Student: What surface of the target does this antibody Fv cover? The target is the competence protein ComFB, from Bacilli.

ComFB sequence: MLTNVMENVARRALQNLIERGYDGCTCERCQNDILAIALNHLPPQYSASPAGEVYIKAKMLEDQAAVDVMQELARAMEIVREHKRHA

Starting Fv: VH: QITLKESGPTLVKPTQTLTLTCTFSGFSVSSSLLQVSWIRQPPGKALEWLALIIASDMTFNNPSLKSRLTVTKDTSKNQVVLTMTNMDPVDTATYYCARQNAFFIFNYWGQGTLVTVSS VL: DIQMTQSPSSLSTSVGDRVTITCRASQGISDRLAWYQQKPGKAPKLLIYEASTLYSGVASRFSGSGSGTDFTFTISSLQPEDVATYFCQQNLRGPSTFGQGTKLEIK

The predicted pose of the binder on its target:
């Protein structure tokens, strides 16, 4: 099955930041808006195999990717906090 | 090679504010890859995560301590700074700074600094 | 918060012996667990992440296994330089929490 490993990494990192004190809205709509903004600024990392997924994930966890997932998530969080689609 | 070193007072009186610095060598705190946490270990107890600062200056604090913690960076000294208000004897611990990845795995640590809170 | 319980709290064994340390989470954490080594007066060092993945540059005698709530850290043949405290860390849910540590000594 074709998988974008960057999406899995971003979802996991977002959950970690939310649980560590993000003070904006955490509803599903807002989380999806954050992910969409962040992922559109991150290079996709596709794999069609479980072994490829493991390899890409390990590389991203150990080598500190050239594009910082945390920075793109933080930028997206600021945007969504100021422009959320619900009250 | 990246190294981190914590510094600050070793003794603080109750109610005082603690300020600790984490000085980097081999890495710039102005980097877009900055992800640094403060973690403490009370004597004989488990480590406790305190706070995270990332490159955008956004910070994330342990909810149990949120109002007491402030983390900033000082680019002129290549430092990350932890400020913790209203210190109490239960806050006696070794304080570490650590660089992390997006999954909260800490792959570079300072050696730690012991802070004792007593009258 | 997810509580991490290590067993044993201390262990004394001989060079060449197999060492086993366990870590139990109060809730399922999938494979979101790391193991660290800390020698007295020294910085902690990451050994294993994602329960079983050996960090780059770490000796192959170290290994980890487990998923869910029960995790095991193993040193296949104890070396003198392995005298240290070892602790686990869950990183599935915040705040990230740590085991209390296992002090490893040589007889």
């Amino acid at each position: 099955m074709l998988t974008n490993v960057m999406e899995n990494v971003a979802r996991r990192a977002l959950q970690n930041l939310i649980e560590r004190g993000y003070d904006g809205c955490t509803c599903e709509r807002c989380q999806n808006d954050i992910l969409a903004i962040a992922l559109n600024h991150l290079p996709p990392q596709y794999s069609a195999s479980p072994a490829g997924e493991v390899y890409i994930k390990a590389k991203m966890l150990e080598d500190q990717a050239a594009v910082d997932v945390m920075q793109e998530l933080a930028r997206a969080m600021e945007i969504v906090r100021e422009h959320k689609r619900h009250a | 090679q990246i190294t981190l070193k914590e510094s600050g007072p070793t003794l603080v009186k109750p109610t005082q504010t603690l300020t600790l610095t984490c000085t980097f060598s081999g890495f710039s705190v102005s980097s877009s890859l900055l992800q640094v946490s403060w973690i403490r270990q009370p004597p004989g107890k488990a480590l406790e995560w305190l706070a995270l600062i990332i490159a955008s200056d956004m910070t994330f604090n342990n909810p149990s301590l949120k109002s007491r913690l402030t983390v900033t960076k000082d680019t002129s000294k290549n430092q990350v700074v932890l400020t913790m208000t209203n210190m109490d004897p239960v806050d006696t611990a070794t304080y570490y700074c650590a660089r992390q990845n997006a999954f909260f795995i800490f792959n570079y640590w300072g050696q730690g600094t012991l802070v004792t809170v007593s009258s | 918060d997810i509580q991490m319980t290590q067993s044993p709290s201390s262990l004394s064994t001989s060079v060449g012996d197999r060492v086993t340390i366990t870590c139990r989470a109060s809730q399922g954490i999938s494979d979101r667990l790391a193991w660290y080594q800390q020698k007295p007066g020294k910085a902690p060092k990451l050994l294993i992440y994602e329960a079983s993945t050996l960090y780059s540059g770490v000796a192959s005698r170290f290994s980890g296994s487990g998923s869910g709530t029960d995790f095991t850290f193993t040193i296949s043949s104890l070396q003198p330089e392995d005298v240290a405290t070892y602790f686990c860390q869950q990183n599935l849910r915040g705040p990230s929490t740590f085991g209390q540590g296992t002090k490893l000594e040589i007889k």

Tutor: It covers a mostly helical surface with both hydrophobic and charged side chains. Structures and outcomes alike come from computer prediction, with no assay behind them. HC and LC mark the binder's heavy and light chains, unmarked residues belong to ComFB, and numbering is sequential along each chain. Each mutant is built on and compared with the reference, the best design so far.

Student: What does HC I54K/LC Y49K do?

Tutor: The modelled interaction gets far weaker. In the reference, HC Ile54 rests against Met70, while LC Tyr49 contacts Leu61 and hydrogen-bonds to Glu62. The mutant has no reliable placement. Putting charges beside hydrophobic residues is a plausible cost, but either lysine could be responsible.

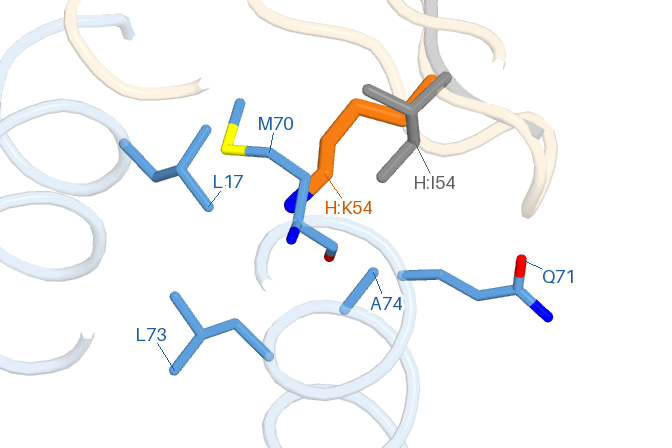
HC I54K overlaid on the reference pose near Leu17, Met70 and Ala74, with the old side chain gray, the new one orange and target residues blue. These views use one predicted model apiece and draw its polar contacts as dashes; the text counts only contacts that most of the models share.

Student: How about LC E50Y/LC G94K?

Tutor: Predicted affinity is much lower. LC Glu50 normally forms salt bridges with Arg12 and Lys57, and the LC Gly94 backbone hydrogen-bonds to Glu19. The new contacts are uncertain, but tyrosine cannot replace those salt bridges, and lysine may be repelled by nearby Arg20.

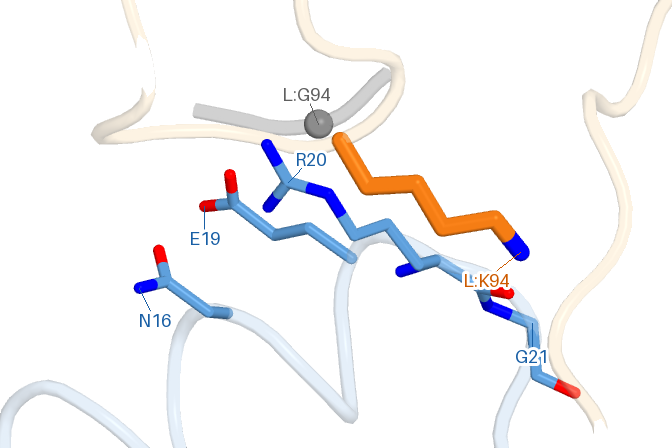
LC G94K overlaid on the reference pose near Glu19 and Arg20.

Student: And HC F104Y?

Tutor: It makes the modelled interaction far weaker. HC Phe104 lies against Asn16, Leu17 and Arg20, and the mutant cannot be placed with confidence. Tyrosine adds only a hydroxyl, which suggests that this site lacks either room or a hydrogen-bond partner for it.

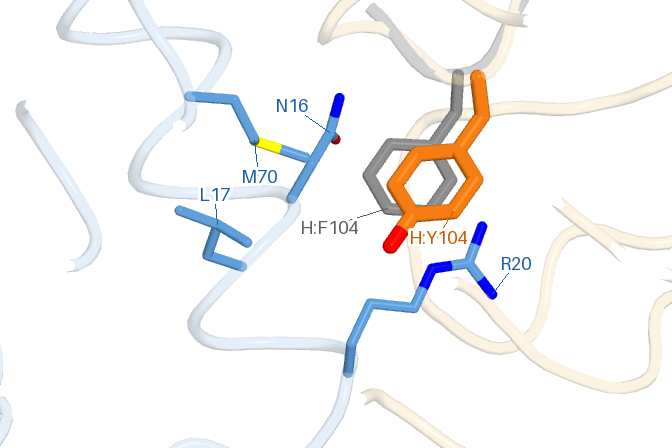
HC F104Y with Asn16, Leu17, Arg20 and Met70.

Student: What happens with LC R32E?

Tutor: Predicted affinity is higher, and this mutant becomes the reference. LC Arg32 holds a positive charge close to Arg12 and Lys57, whereas glutamate forms salt bridges with both. LC Glu50 gives up its bridge to Arg12, but the LC Asn91 backbone gains a hydrogen bond there, and HC Phe104 reaches Met70. Turning repulsion into attraction is the likely benefit.

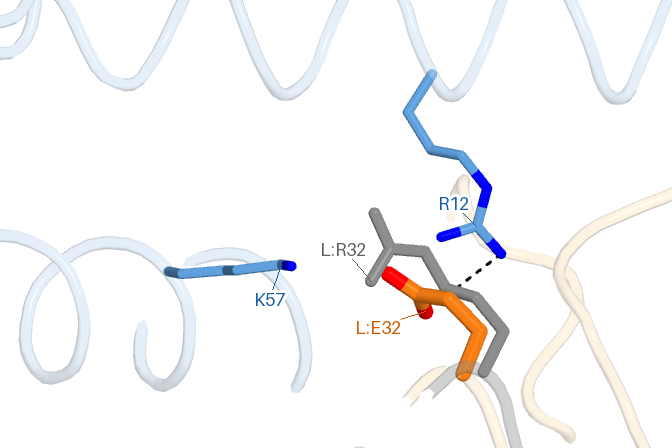
LC R32E beside Arg12 and Lys57.

Student: What about HC F103Q/LC G94Y?

Tutor: The modelled interaction becomes much weaker. HC Phe103 sits among Val9, Arg12, Lys57 and Leu61, while LC Gly94 bonds to Glu19 through its backbone. No dependable pose emerges. Glutamine may fill the ring's space poorly, or tyrosine may crowd the LC loop.

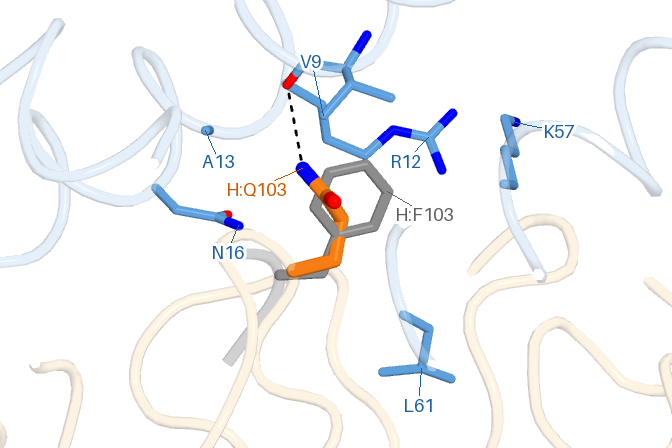
HC F103Q among Val9, Arg12, Lys57 and Leu61.

Student: How does LC N91D/LC G94I fare?

Tutor: Its predicted affinity is far lower. Both original residues use backbone hydrogen bonds, LC Asn91 to Arg12 and LC Gly94 to Glu19. New side chains could disturb such bonds by reshaping the loop, although the mutant's structure is too uncertain to confirm that.

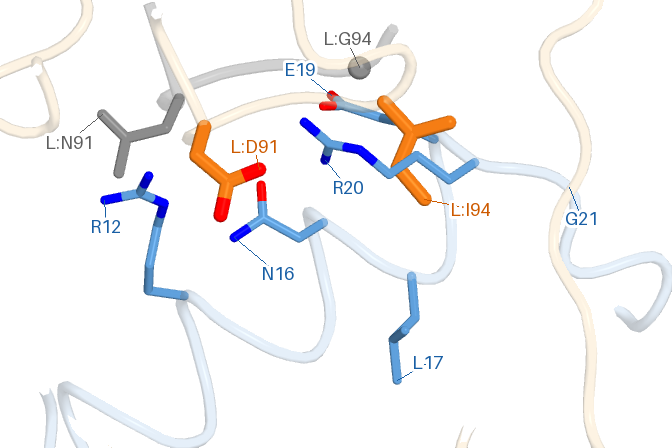
LC N91D/LC G94I overlaid on the reference pose near Arg12, Glu19 and Arg20.

Student: And HC N101W?

Tutor: A far weaker modelled interaction results. HC Asn101 touches Leu61 and hydrogen-bonds to its backbone. Tryptophan is probably too bulky for that arrangement, though there is no trustworthy pose to show where it goes.

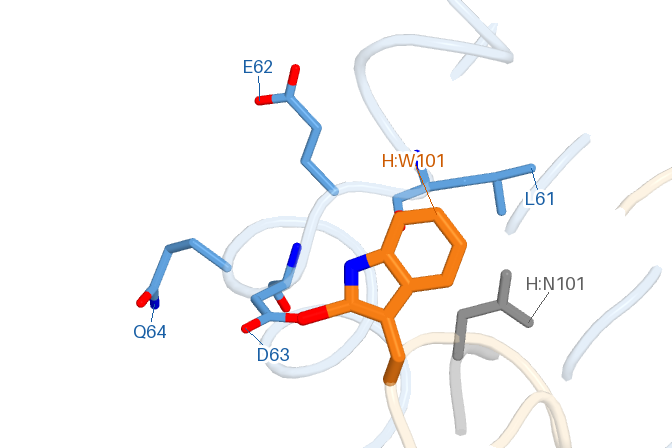
HC N101W near Leu61, Glu62 and Gln64.

Student: What does HC S32A change?

Tutor: Predicted affinity is about the same, so the reference stays. HC Ser32 only grazes Asp68 and Gln71, and alanine still brushes Gln71. The hydroxyl appears to contribute little.

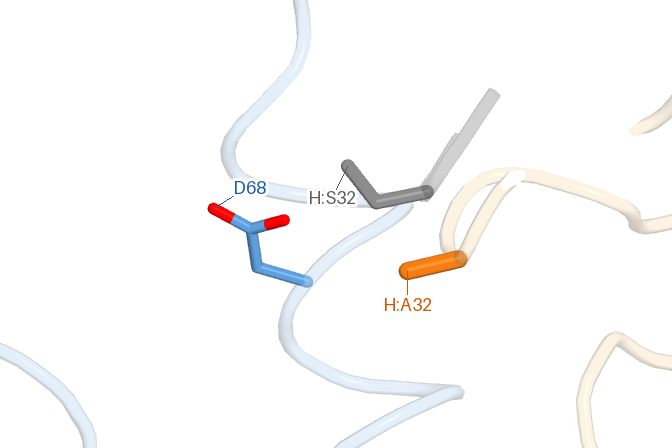
HC S32A near Asp68.

Student: What about HC I54L/HC S56A?

Tutor: The modelled interaction gets stronger, and both mutations carry forward. HC Leu54 keeps the Met70 contact and adds Ala74. HC Ser56 has a backbone hydrogen bond to Gln71, whereas alanine just skims Glu78. Elsewhere, HC Ala102 reaches Val69, HC Phe103 trades Arg12 for Met60, and HC Asn101 loses its bond to Leu61. Better hydrophobic packing may explain the gain, but neither mutation is tested alone.

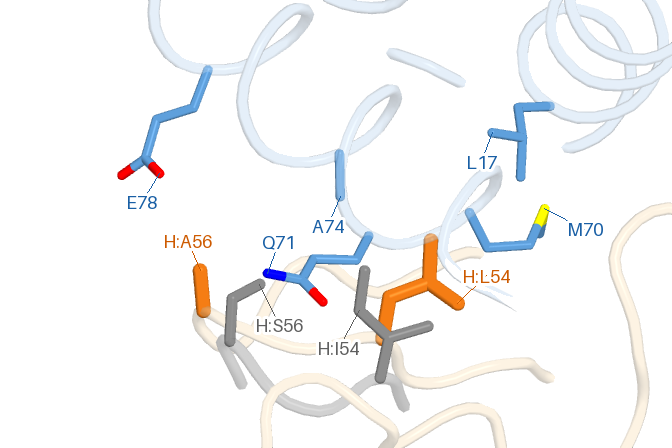
HC I54L/HC S56A with Met70, Gln71, Ala74 and Glu78.

Student: And HC F60M/LC L92E?

Tutor: That pair has much lower predicted affinity. HC Phe60 covers Leu17, Arg20, Tyr22 and Met77, while methionine retains only Leu17 and Arg20. LC Glu92 forms a salt bridge with Arg12 in place of the leucine's backbone bonds to Arg12 and Asn16. The new charge pair apparently cannot offset the lost packing and hydrogen bonds.

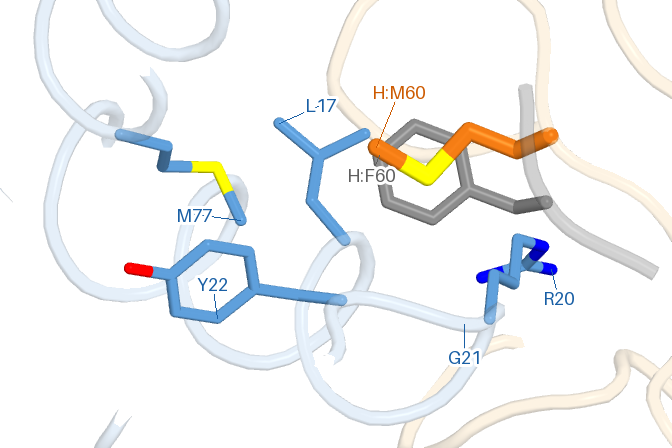
HC F60M with Leu17, Arg20, Tyr22 and Met77.

Student: How does LC S96T compare?

Tutor: The modelled interaction is weaker. LC Ser96 hydrogen-bonds to Arg20, which threonine hardly touches, and the backbones of LC Leu92 and LC Gly94 lose their bonds to Asn16. Threonine keeps a hydroxyl, but its extra methyl may push the loop out of position.

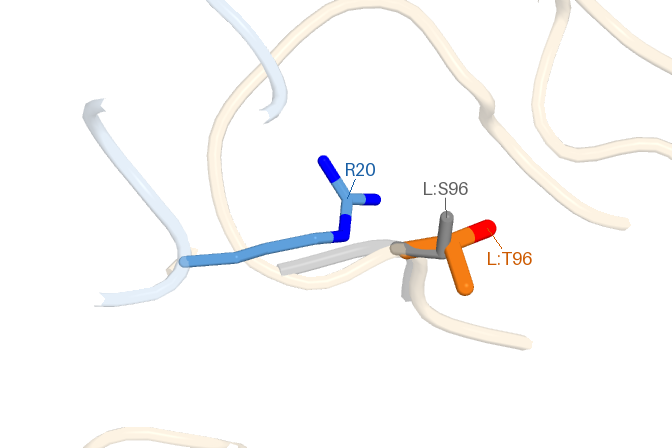
LC S96T beside Arg20.

Student: What happens with LC Y49R?

Tutor: Predicted affinity is essentially unchanged, and the reference keeps tyrosine. Arginine preserves the contacts with Ala58 and Leu61 and turns the Glu62 hydrogen bond into a salt bridge. Losses elsewhere, including HC Met58 against Met77 and HC Phe60 against Tyr22, may cancel any benefit. Since a positive charge is tolerated here, charge at LC position 49 seems unlikely to explain the earlier lysine pair by itself.

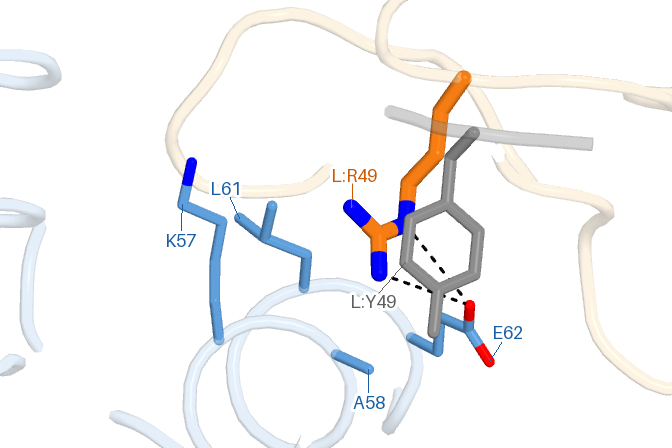
LC Y49R with Ala58, Leu61 and Glu62.

Student: How about HC L33Y/LC G94D?

Tutor: The modelled interaction strengthens, making this the reference. HC Leu33 scarcely reaches Gln64 and Asp68, whereas tyrosine lies against Gln64 and Gln71 and hydrogen-bonds to Asp68. LC Asp94 loses the backbone bond to Asn16, keeps the one to Glu19 and adds a salt bridge with Arg20. Either mutation could drive the gain. LC position 94 evidently accepts a side chain, and a short acidic one may suit Arg20 better than lysine, tyrosine or isoleucine does.

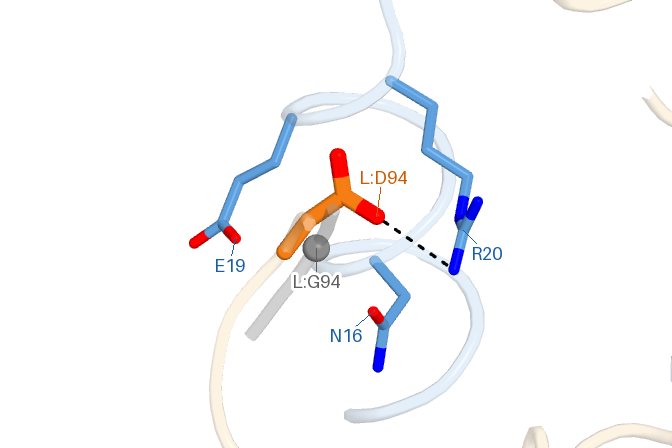
LC G94D with Asn16, Glu19 and Arg20.

Student: And HC F60E?

Tutor: Predicted affinity falls sharply. HC Phe60 spreads over Leu17, Arg20, Gly21 and Tyr22, and the glutamate mutant finds no convincing placement. Despite the nearby arginine, this position seems to need a broad nonpolar surface more than an opposite charge.

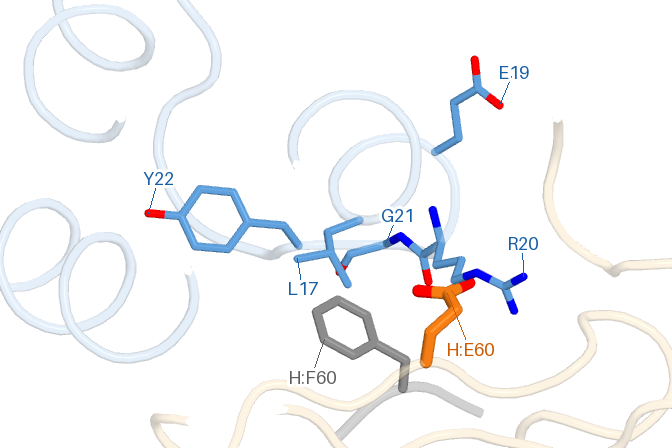
HC F60E overlaid on the reference pose near Leu17, Arg20 and Tyr22.

Student: What does HC I105A/LC Y55R do?

Tutor: It greatly weakens the modelled interaction. HC Ile105 and LC Tyr55 both press against Leu61. The new contacts are unresolved, but shrinking one side chain and charging the other probably strips away hydrophobic cover from that leucine.

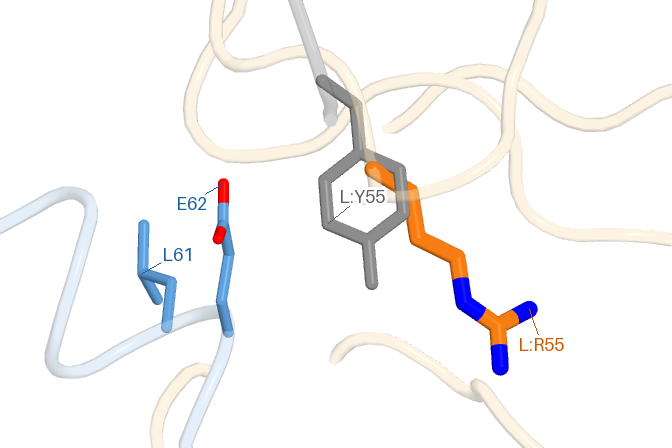
LC Y55R beside Leu61 and Glu62.

Student: What about HC M58F/HC F60V?

Tutor: Predicted affinity comes out far lower. In the reference, HC Met58 touches Tyr22 and Met77, next to the patch under HC Phe60. The mutant's pose is unreliable. Valine may be too short for that patch, consistent with the other replacements of HC Phe60, but the new ring at HC position 58 could also interfere.

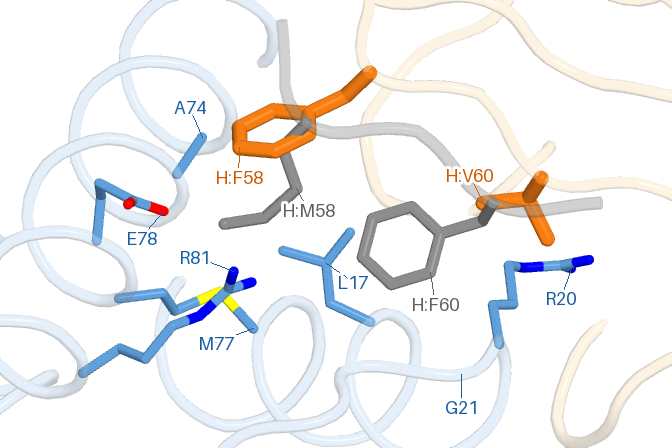
HC M58F/HC F60V with Leu17, Arg20, Ala74 and Met77.

Student: How does HC Q35L fare?

Tutor: Predicted affinity is higher, and leucine joins the reference. HC Gln35 contacts Met70 and Gln71 and hydrogen-bonds to the backbones of Val67 and Gln71. Leucine keeps the packing without those bonds, suggesting that a nonpolar neighbour suits Met70. Other shifts may contribute: HC Tyr33 leaves Gln64 and Asp68 for Ala74 and Arg75, and the HC Ser28 backbone bonds to Gln64.

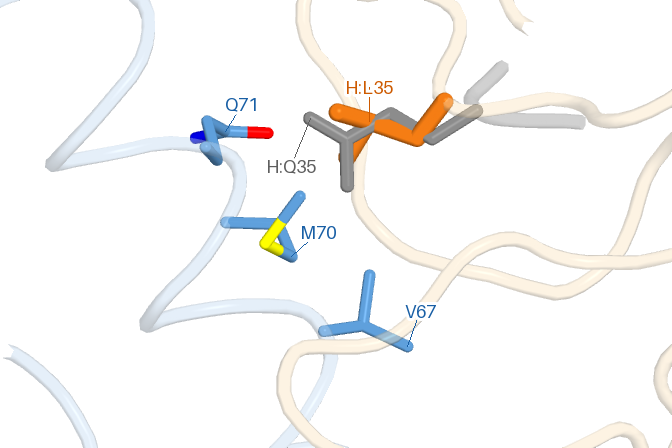
HC Q35L with Val67, Met70 and Gln71.

Student: And HC Y33L/HC N101T?

Tutor: The modelled interaction gets much weaker. HC Tyr33 lies along Gln71, Ala74, Arg75 and Glu78, hydrogen-bonding to Glu78, while leucine merely brushes Gln64 and Val67. HC Asn101 rests on Ala66, but threonine makes only glancing contact with Leu61 and Val67. Both positions lose packing, so the cost cannot be assigned to one.

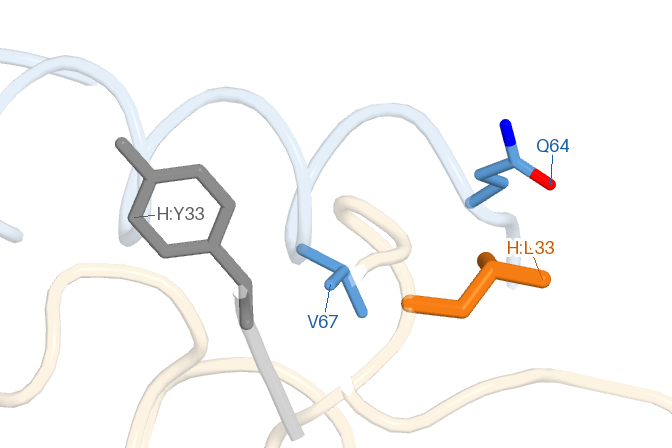
HC Y33L near Gln64 and Val67, with the reference binder overlaid on the mutant's pose.

Student: Which design ranks highest overall?

Tutor: The one carrying HC L33Y/HC Q35L/HC I54L/HC S56A and LC R32E/LC G94D. Its predicted affinity is far higher than the starting design's, and its interface is modelled with confidence.

Its sequence: VH: QITLKESGPTLVKPTQTLTLTCTFSGFSVSSSYLLVSWIRQPPGKALEWLALILAADMTFNNPSLKSRLTVTKDTSKNQVVLTMTNMDPVDTATYYCARQNAFFIFNYWGQGTLVTVSS VL: DIQMTQSPSSLSTSVGDRVTITCRASQGISDELAWYQQKPGKAPKLLIYEASTLYSGVASRFSGSGSGTDFTFTISSLQPEDVATYFCQQNLRDPSTFGQGTKLEIK

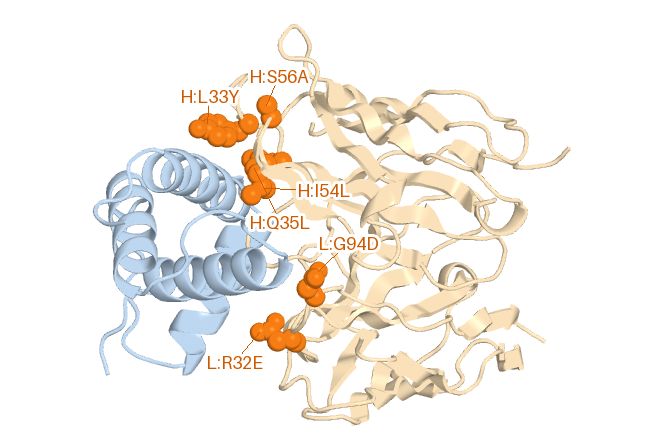
The whole complex, with ComFB pale blue, the binder pale orange and side chains that differ from the start as orange spheres.

Student: So what does ComFB want from a binder?

Tutor: The predictions favor a hydrophobic core built on phenylalanines: HC Phe60 and HC Phe104 around Leu17 and Arg20, and HC Phe103 against Val9, Met60 and Leu61. They favor leucines at HC positions 35 and 54 beside Met70, tyrosine at HC position 33 along the same helix, and cover for Leu61 from HC Ile105 and LC Tyr55.

Around that core, they favor acidic side chains facing the target's basic ones: LC Glu32 at Arg12, LC Glu50 at Lys57 and LC Asp94 at Arg20. Among these preferences, those at LC position 32 and HC positions 35, 60 and 104 rest on single mutations, while the others come from pairs and are less certain.

The predictions argue against a positive charge at LC position 32, smaller or charged replacements for HC Phe60, and great bulk at HC position 101. They also disfavor some very small additions, namely a hydroxyl on HC Phe104 or a methyl on LC Ser96.